# Redesigning a minibinder for a Solirubrobacterales cupin domain protein

The target was a cupin domain-containing protein from Solirubrobacterales.

Target sequence: MPVPGDTFSLTDHEHLTVTTLTDDLLEVDARWDPSDDEPHPLPHRHPNQDEHFVVLEGELTARTDGVEHVLRAGDTIDVPRGTTHAMWNTHAGPTRATWQVRPALRTAEMWATLDGLRRAAGRMPTPEEGAAFLETYAPEFELAL

Starting binder: LSRREIKRLARRQRRFLEKRFGEDVAREWFPNVDDDDLDDDDIARRLKRVMAIAILFAGLPGYNLEVELQ

The predicted pose of the binder on its target:
């Protein structure tokens, strides 16, 4: 089970460190490194959790229900449950934010599992492992396709 | 998007997986991408889902699947 201080990489550019984990709150320090290929992260939603972000450094681009927002240090954004969204760094340097998820559910476990599957020793996960991940964490995470 | 467009994108992702992880992985994820029997709407939706899962786990180049499927 994840604990405060644990670190995960959701992508090669997105790194999270757990700061608080209770039943009611998962909070992380989030860092987005800049990306040269302008990737758009996969749009997704959290059916049973609300998210809140406070940008501490850099610029964070958030797309929520098709609307883009550019957030700078001191700006905040709420992502209510069910909102289709994605976030990425448009800044030339790192972007940092406090990211809160309420309630926590199994999201920290999900992140640890995703990180492990992405970096499993010398191989990509099987299609069955990938599908099982999405089935297991459907209450927390839903691809918006 | 048409079934043919979904198949075209899946073939591109299959080639990327083959280059990065080898033929066995590519075949495991996209075994029937060239099969003409992939005309069923349900099969097309499954293929789109498989592509999205592969992107999520493989760290594929910065494709926006929604934009690529338009």
């Amino acid at each position: 089970m994840p604990v405060p201080g644990d670190t995960f990489s959701l992508t090669d550019h997105e790194h999270l460190t757990v700061t608080t984990l209770t039943d009611d709150l998962l909070e992380v320090d989030a860092r987005w490194d800049p990306s040269d290929d302008e990737p758009h992260p996969l749009p997704h939603r959290h059916p049973n959790q609300d998210e809140h972000f406070v940008v501490l450094e850099g610029e964070l681009t958030a797309r929520t229900d098709g609307v883009e927002h550019v957030l700078r240090a001191g700006d905040t954004i709420d992502v209510p449950r069910g909102t289709t969204h994605a976030m990425w760094n448009t800044h030339a340097g790192p972007t940092r934010a406090t990211w809160q998820v309420r309630p926590a559910l199994r999201t920290a476990e999900m992140w640890a599992t995703l990180d492990g599957l992405r970096r499993a020793a010398g191989r990509m996960p099987t299609p069955e492992e990938g599908a099982a991940f999405l089935e297991t964490y459907a209450p927390e995470f839903e691809l918006a396709l | 998007l048409s079934r043919r467009e979904i198949k075209r994108l899946a073939r591109r992702q299959r080639r990327f997986l083959e280059k990065r992880f080898g033929e066995d992985v590519a075949r495991e994820w996209f075994p029937n991408v060239d099969d003409d029997d992939l005309d069923d709407d349900d099969i097309a939706r499954r293929l789109k889902r498989v592509m999205a899962i592969a992107i999520l786990f493989a760290g594929l180049p910065g494709y926006n699947l929604e934009v690529e499927l338009q």

All structures and outcomes here were computed rather than measured, with each effect inferred by comparing predicted interfaces.

## F57L, G62D, N64D and E66A

The binder bearing F57L, G62D, N64D and E66A was predicted to stick to the target better than the starting design. In the binder's third helix, Phe57 had rested against target Leu114, Leu117, Pro125, Gly130 and Phe133. The smaller leucine kept only Pro125 and Gly130, while neighboring binder Leu56 gained target Phe141.

Neither new aspartate touched the target steadily, but binder Ala66 and Val67 took over from Asn64 against target His40. No single replacement could be credited, and all four were carried forward as the running best.

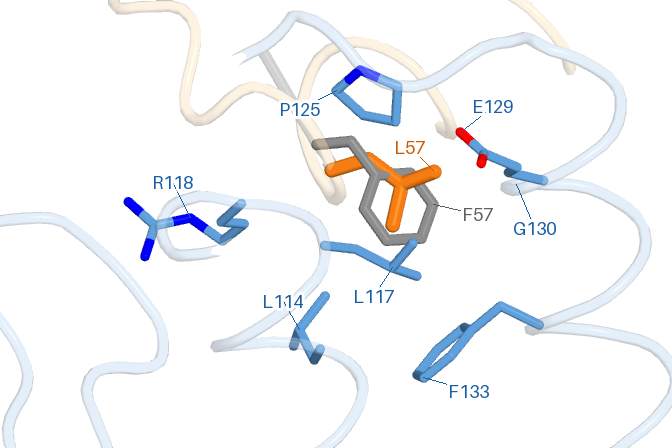
F57L near target Leu114, Leu117, Pro125, Gly130 and Phe133, with the old side chain in gray, the new one in orange and the target's residues in blue. Throughout, dashed lines are the polar contacts of just the one model drawn; a bond that most other predictions lack is treated as absent in the text.

## L60G

Variant L60G showed a predicted gain in affinity over the running best. Leu60, in the loop after the binder's third helix, had made no lasting contact, and glycine only grazed target Pro39. Binder Phe21 gained target Arg123, though small contacts disappeared elsewhere. Glycine's flexibility may have let the loop settle more comfortably. The replacement was kept.

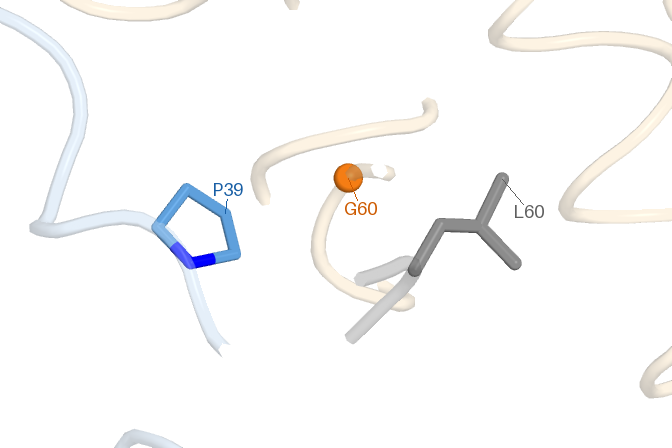
L60G beside target Pro39.

## F21L, A52S, I53E and Y63A

The variant with F21L, A52S, I53E and Y63A looked, in the model, like a far worse binder than the running best. It had no reliable docked position. Binder Phe21 had lain against target Arg123 and Met124, Ala52 against Leu145, Ile53 against Gly130 and Leu134, and Tyr63 against Pro39 and His40. Putting a charged glutamate on a greasy surface was a plausible culprit, but any of the four could have contributed. The set was discarded.

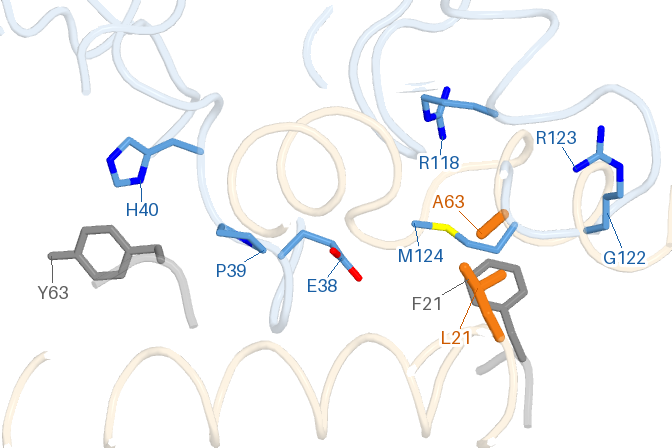
Y63A and F21L, laid onto the earlier design's pose, near target Pro39, His40, Arg123 and Met124.

## W29Y, M51L, G60Y and L69V

The variant combining W29Y, M51L, G60Y and L69V was predicted to bind far less avidly than the running best. The model could not place it with confidence, and it was dropped. Trp29, in the binder's second helix, had covered target Met124 through Pro127 and hydrogen-bonded to the backbone of Pro125. Tyrosine has a smaller ring and a differently placed donor, so it may have managed neither job. The other positions had little contact, although G60Y also undid the helpful glycine.

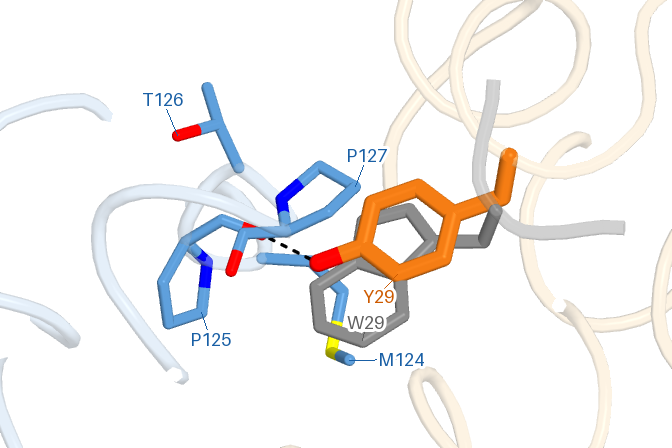
W29Y beside target Met124, Pro125, Thr126 and Pro127.

## L57R

The binder bearing L57R was predicted to stick far worse than the running best. Binder Leu57 had been nestled against target Leu117 and Pro125, and with arginine no convincing complex emerged. This nonpolar site probably could not compensate for stripping water from a charged group. Leucine stayed.

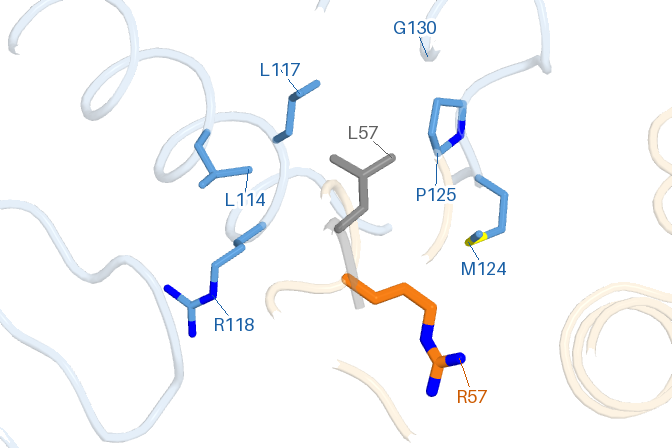
L57R among target Leu114, Leu117, Arg118, Met124 and Pro125.

## F21H

Variant F21H came out with essentially no change in computed affinity. In the binder's first helix, Phe21 had touched target Arg123 and Met124, and histidine retained Met124. A more polar ring apparently served well enough there, but it was not adopted.

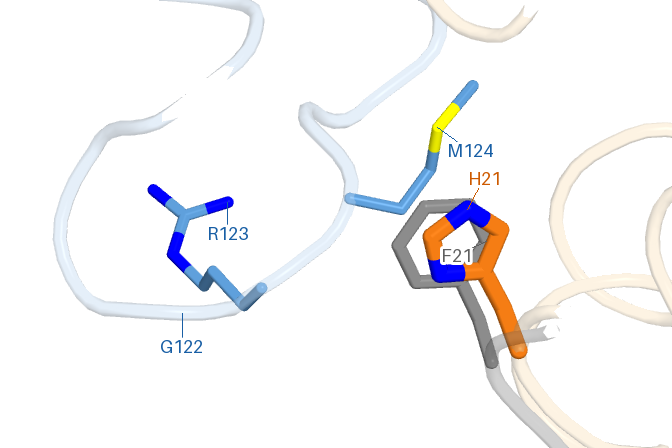
F21H beside target Gly122, Arg123 and Met124.

## E28K

In the prediction, the E28K variant looked like neither a better nor a worse binder than the running best. Glu28, in the binder's second helix, had leaned on target Thr126 and Pro127, close to the like-charged Glu128. Lysine removed that pairing and kept both contacts, which suggested that a long side chain mattered more than its charge. Glutamate remained.

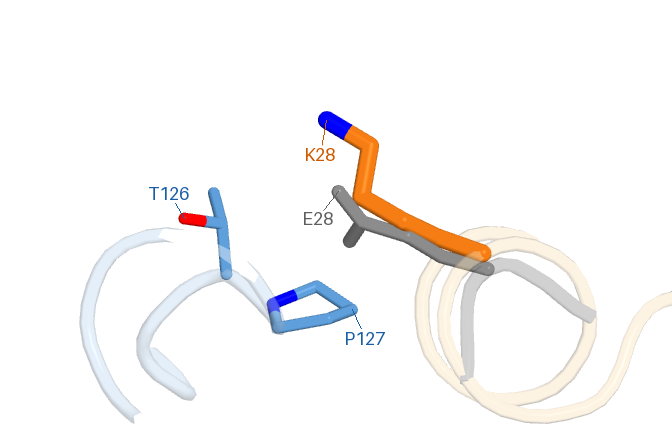
E28K against target Thr126 and Pro127.

## V25A, W29F, L56K and L57W

The variant with V25A, W29F, L56K and L57W was expected to bind far less avidly than the running best. It yielded no trustworthy pose and was set aside. Alanine offered target Met124 less surface than valine had, and phenylalanine could not form tryptophan's hydrogen bond. Lysine put a charge where binder Leu56 had met target Leu114, Phe133 and Phe141, while tryptophan added bulk next door. These possible causes could not be separated.

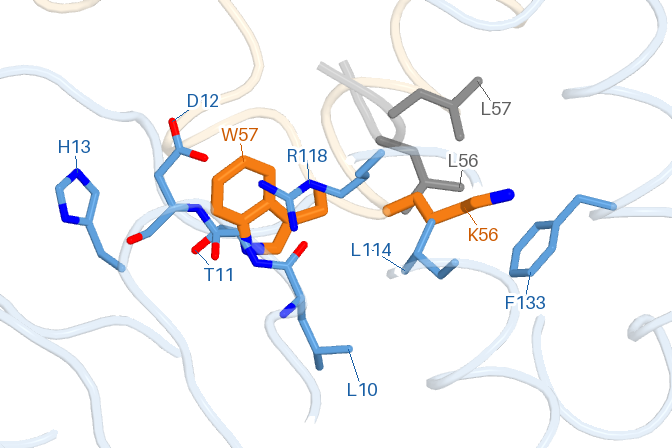
L56K and L57W, laid onto the earlier design's pose, near target Asp12, Leu114, Arg118 and Phe133.

## F21Y, V25I, I53V and I55A

The binder bearing F21Y, V25I, I53V and I55A was modelled as sticking far worse than the running best. Binder Tyr21 and Ile25 still reached target Met124, and Val53 still met Gly130 and Leu134. Ala55, however, only brushed target Leu42, where isoleucine had packed. Trimming two hydrophobic side chains in the third helix may have loosened the fit, though the modest contact changes did not fully explain so large a drop. None was kept.

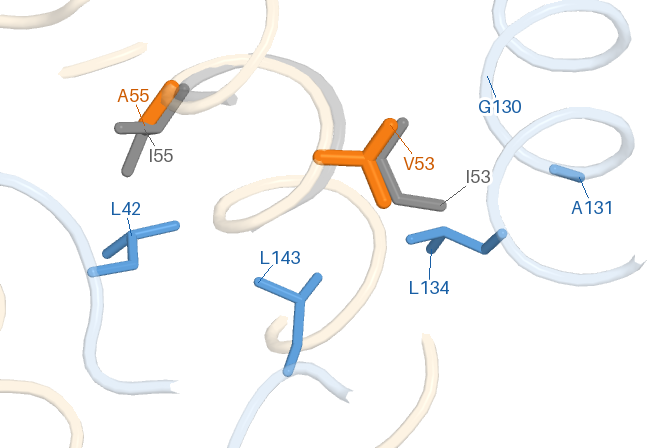
I53V and I55A near target Leu42, Gly130 and Leu134.

## W29L and L57T

The variant pairing W29L with L57T showed a large predicted loss in affinity. No dependable pose remained, and the pair was rejected. Leucine lacked the broad ring and hydrogen bond donor of binder Trp29, and threonine was shorter and more polar than Leu57. Both original residues had touched target Pro125, so that site may have lost support from two sides.

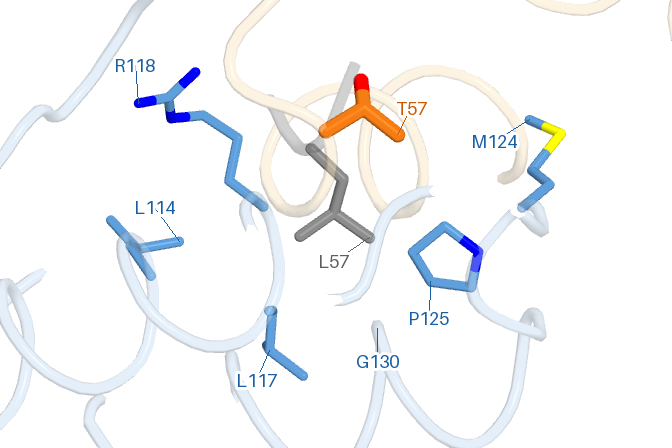
L57T near target Leu114, Leu117, Pro125 and Gly130.

## K48S

The K48S variant looked computationally like a far worse binder than the running best. Lys48, in the binder's third helix, had only skimmed target Leu145, yet serine left the docking uncertain. That light contact hardly explained the result. Lysine's long carbon chain, or its greater tendency to form a helix, may have mattered. Serine was not retained.

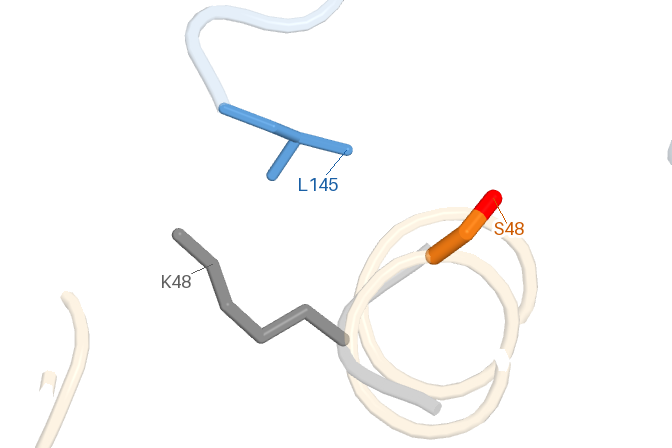
K48S, laid onto the earlier design's pose, near target Leu145.

## E18A and K48L

The variant with E18A and K48L was predicted to bind more avidly than the running best. Binder Leu48 settled against target Leu145, turning a glancing contact into a hydrophobic pairing. Position 18, in the first helix, had no steady contact before or after. Elsewhere, the backbone of binder Pro61 gained a hydrogen bond to target His40.

Like lysine and unlike serine, leucine offers ample carbon and suits a helix. That made it the more obvious contributor, but it was not tested alone. Both replacements joined the running best.

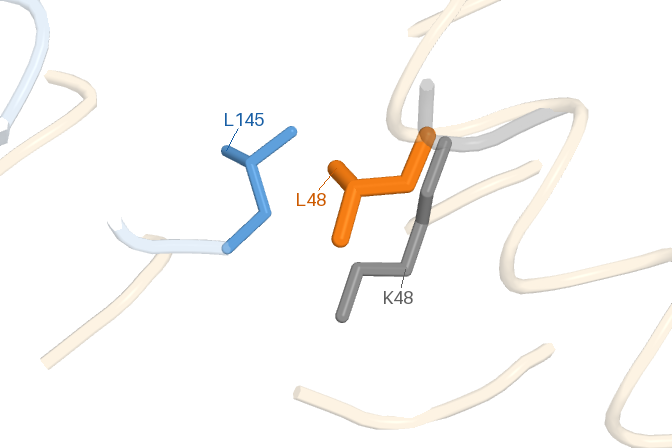
K48L beside target Leu145.

## V50Q

The binder bearing V50Q was predicted to stick about as well as the running best. Val50, in the third helix, had no regular target partner, and glutamine just reached target Pro127. Binder Asp64 gained target His40, while the Pro61 hydrogen bond and Leu48 packing faded. The position seemed peripheral, and valine stayed.

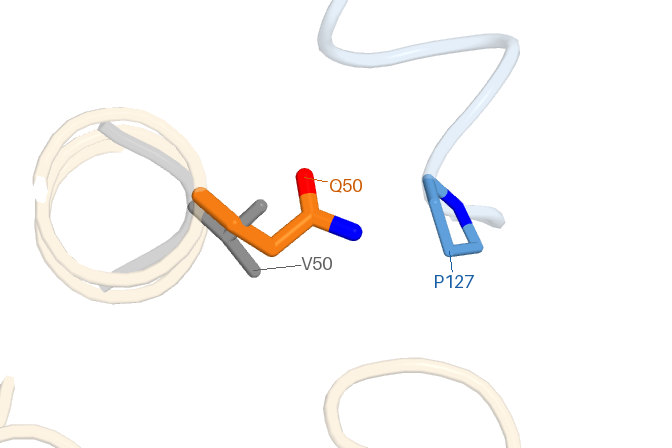
V50Q near target Pro127.

## V25F

Variant V25F brought a large loss in computed affinity. Val25, in the binder's second helix, had sat against target Met124, and with phenylalanine the model found no secure arrangement. The ring was probably too bulky for a spot shared with binder Phe21 and Trp29. It was not carried forward.

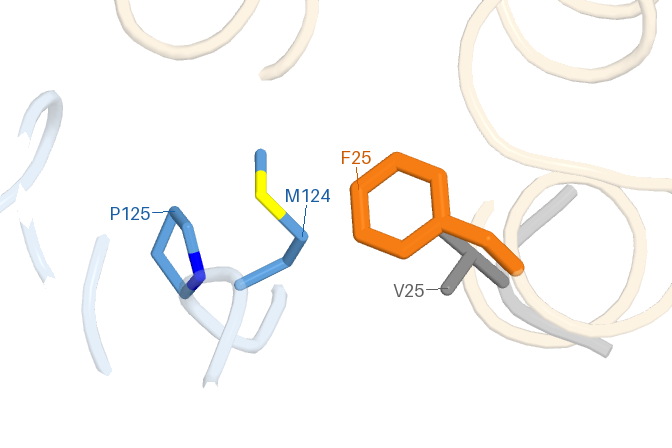
V25F beside target Met124 and Pro125.

## E5K

The E5K variant looked like a better binder than the running best in the prediction. Neither residue at this position in the first helix made steady target contact. Binder Tyr63 regained target Pro39, while Arg49 lost Leu145 and the Pro61 hydrogen bond disappeared. The contacts did not explain the gain, although added positive charge might have suited this acidic target. Lys5 was kept.

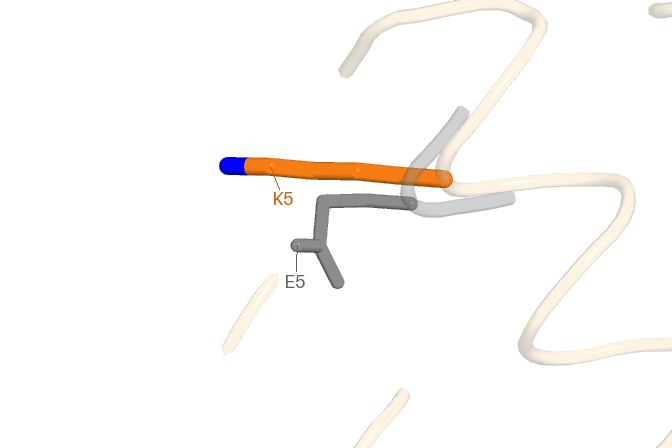
E5K, with no target residue close enough to be drawn.

## R49P

The R49P variant was expected to bind less avidly than the running best. Binder Arg49 had lightly touched target Leu134 and Leu145, and proline held neither. Proline also lacks the backbone hydrogen that a helix needs, so it may have distorted the third helix, which carried much of the interface. Arginine stayed.

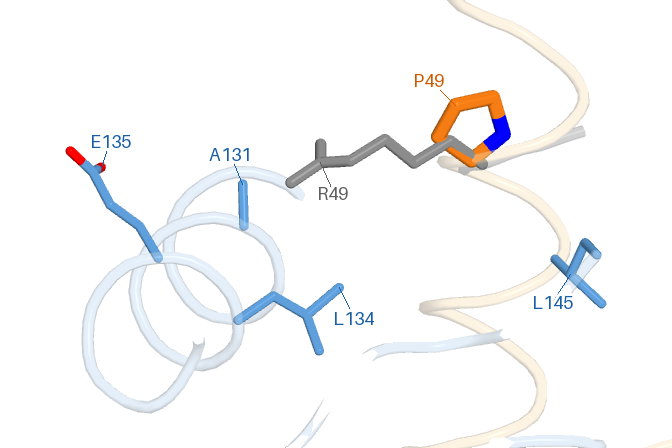
R49P near target Ala131, Leu134, Glu135 and Leu145.

## L57T

The binder bearing L57T alone was predicted to stick far worse than the running best. Where leucine had packed against target Leu117 and Pro125, threonine merely grazed them and their neighbors. A new hydrogen bond from the backbone of binder Leu56 to target Arg118 did not compensate. As with arginine, the result suggested that this site needed a substantial nonpolar side chain, and leucine remained.

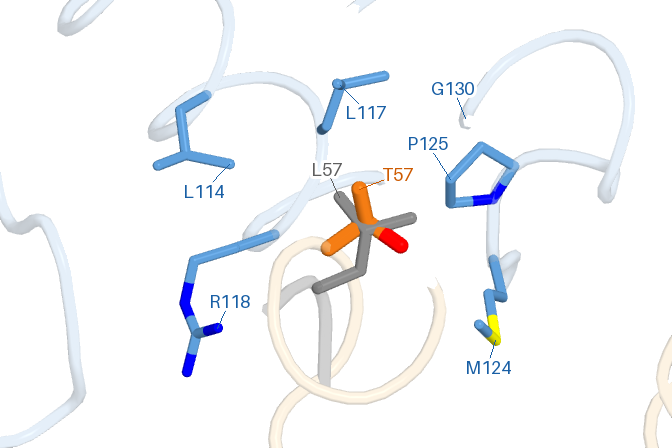
L57T among target Leu114, Leu117, Arg118, Pro125 and Gly130.

## E28N and L69Y

The variant with E28N and L69Y showed a predicted loss in affinity. The shorter Asn28 let go of target Thr126 and scarcely reached Pro127. In the binder's fourth helix, Tyr69 gained target Pro43 and Leu145, where leucine had no steady contact. Lost reach at position 28 would fit the earlier tolerance of lysine, but tyrosine could also have been responsible. Both were dropped.

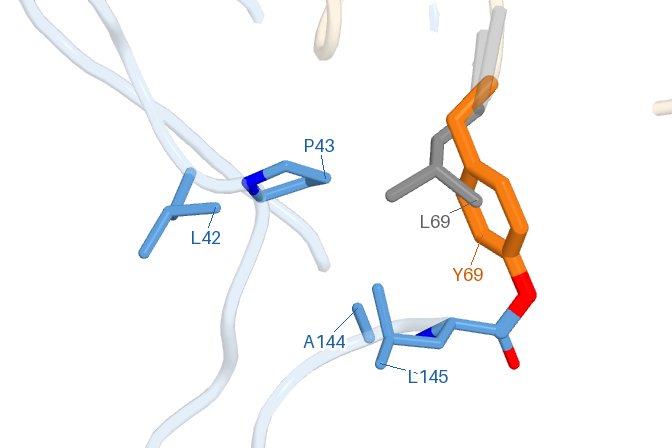
L69Y near target Leu42, Pro43, Ala144 and Leu145.

## D62S and Q70M

The variant with D62S and Q70M looked, as modelled, like neither a better nor a worse binder than the running best. Binder Asp62 had brushed target Asp37 and Pro39, whereas serine hydrogen-bonded to the backbone of His40. At the binder's tip, Met70 lay against target Pro43, Arg63 and Ala86, where glutamine had no lasting partner. Binder Tyr63 lost target Pro39, and the added contacts brought no net benefit. Neither replacement was kept.

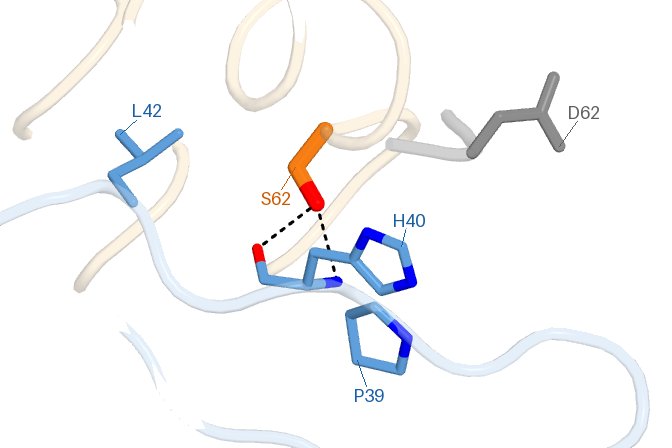
D62S near target Pro39, His40 and Leu42, with the old binder laid onto the new pose.

## The resulting design

The best design overall carried E5K, E18A, K48L, F57L, L60G, G62D, N64D and E66A. It was predicted to bind far better than the starting design, with a confidently modelled interface.

Final binder: LSRRKIKRLARRQRRFLAKRFGEDVAREWFPNVDDDDLDDDDIARRLLRVMAIAILLAGGPDYDLAVELQ

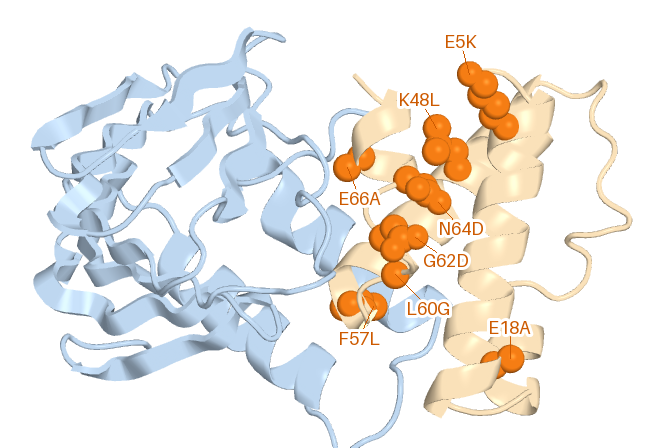
The whole final complex, with the target in pale blue, the binder in pale orange and the side chains that differ from the start as orange spheres.

## What this target wants from a binder

The predictions favored a largely hydrophobic third helix. Binder Leu57 met target Leu117 and Pro125, Leu56 met Leu114 and Phe133, and Ile53 met Gly130 and Leu134. Binder Leu48, Ala52, Ile55 and Leu65 covered the patch formed by target Leu42 and Leu145.

Target Met124 through Pro127 formed the other anchor, with binder Leu17, Phe21, Val25, Trp29 and Ala58 gathered around Met124. The models favored compact valine at position 25 and accepted phenylalanine or histidine at 21, and glutamate or lysine at 28. Every variant lacking Trp29 and its hydrogen bond fared far worse, though each carried other replacements too. Outside these anchors, Gly60 and Lys5 were favored.

The predictions argued against arginine or threonine at binder position 57, phenylalanine at 25, serine at 48 and proline at 49. They favored preserving the snug nonpolar core over adding contacts around its rim.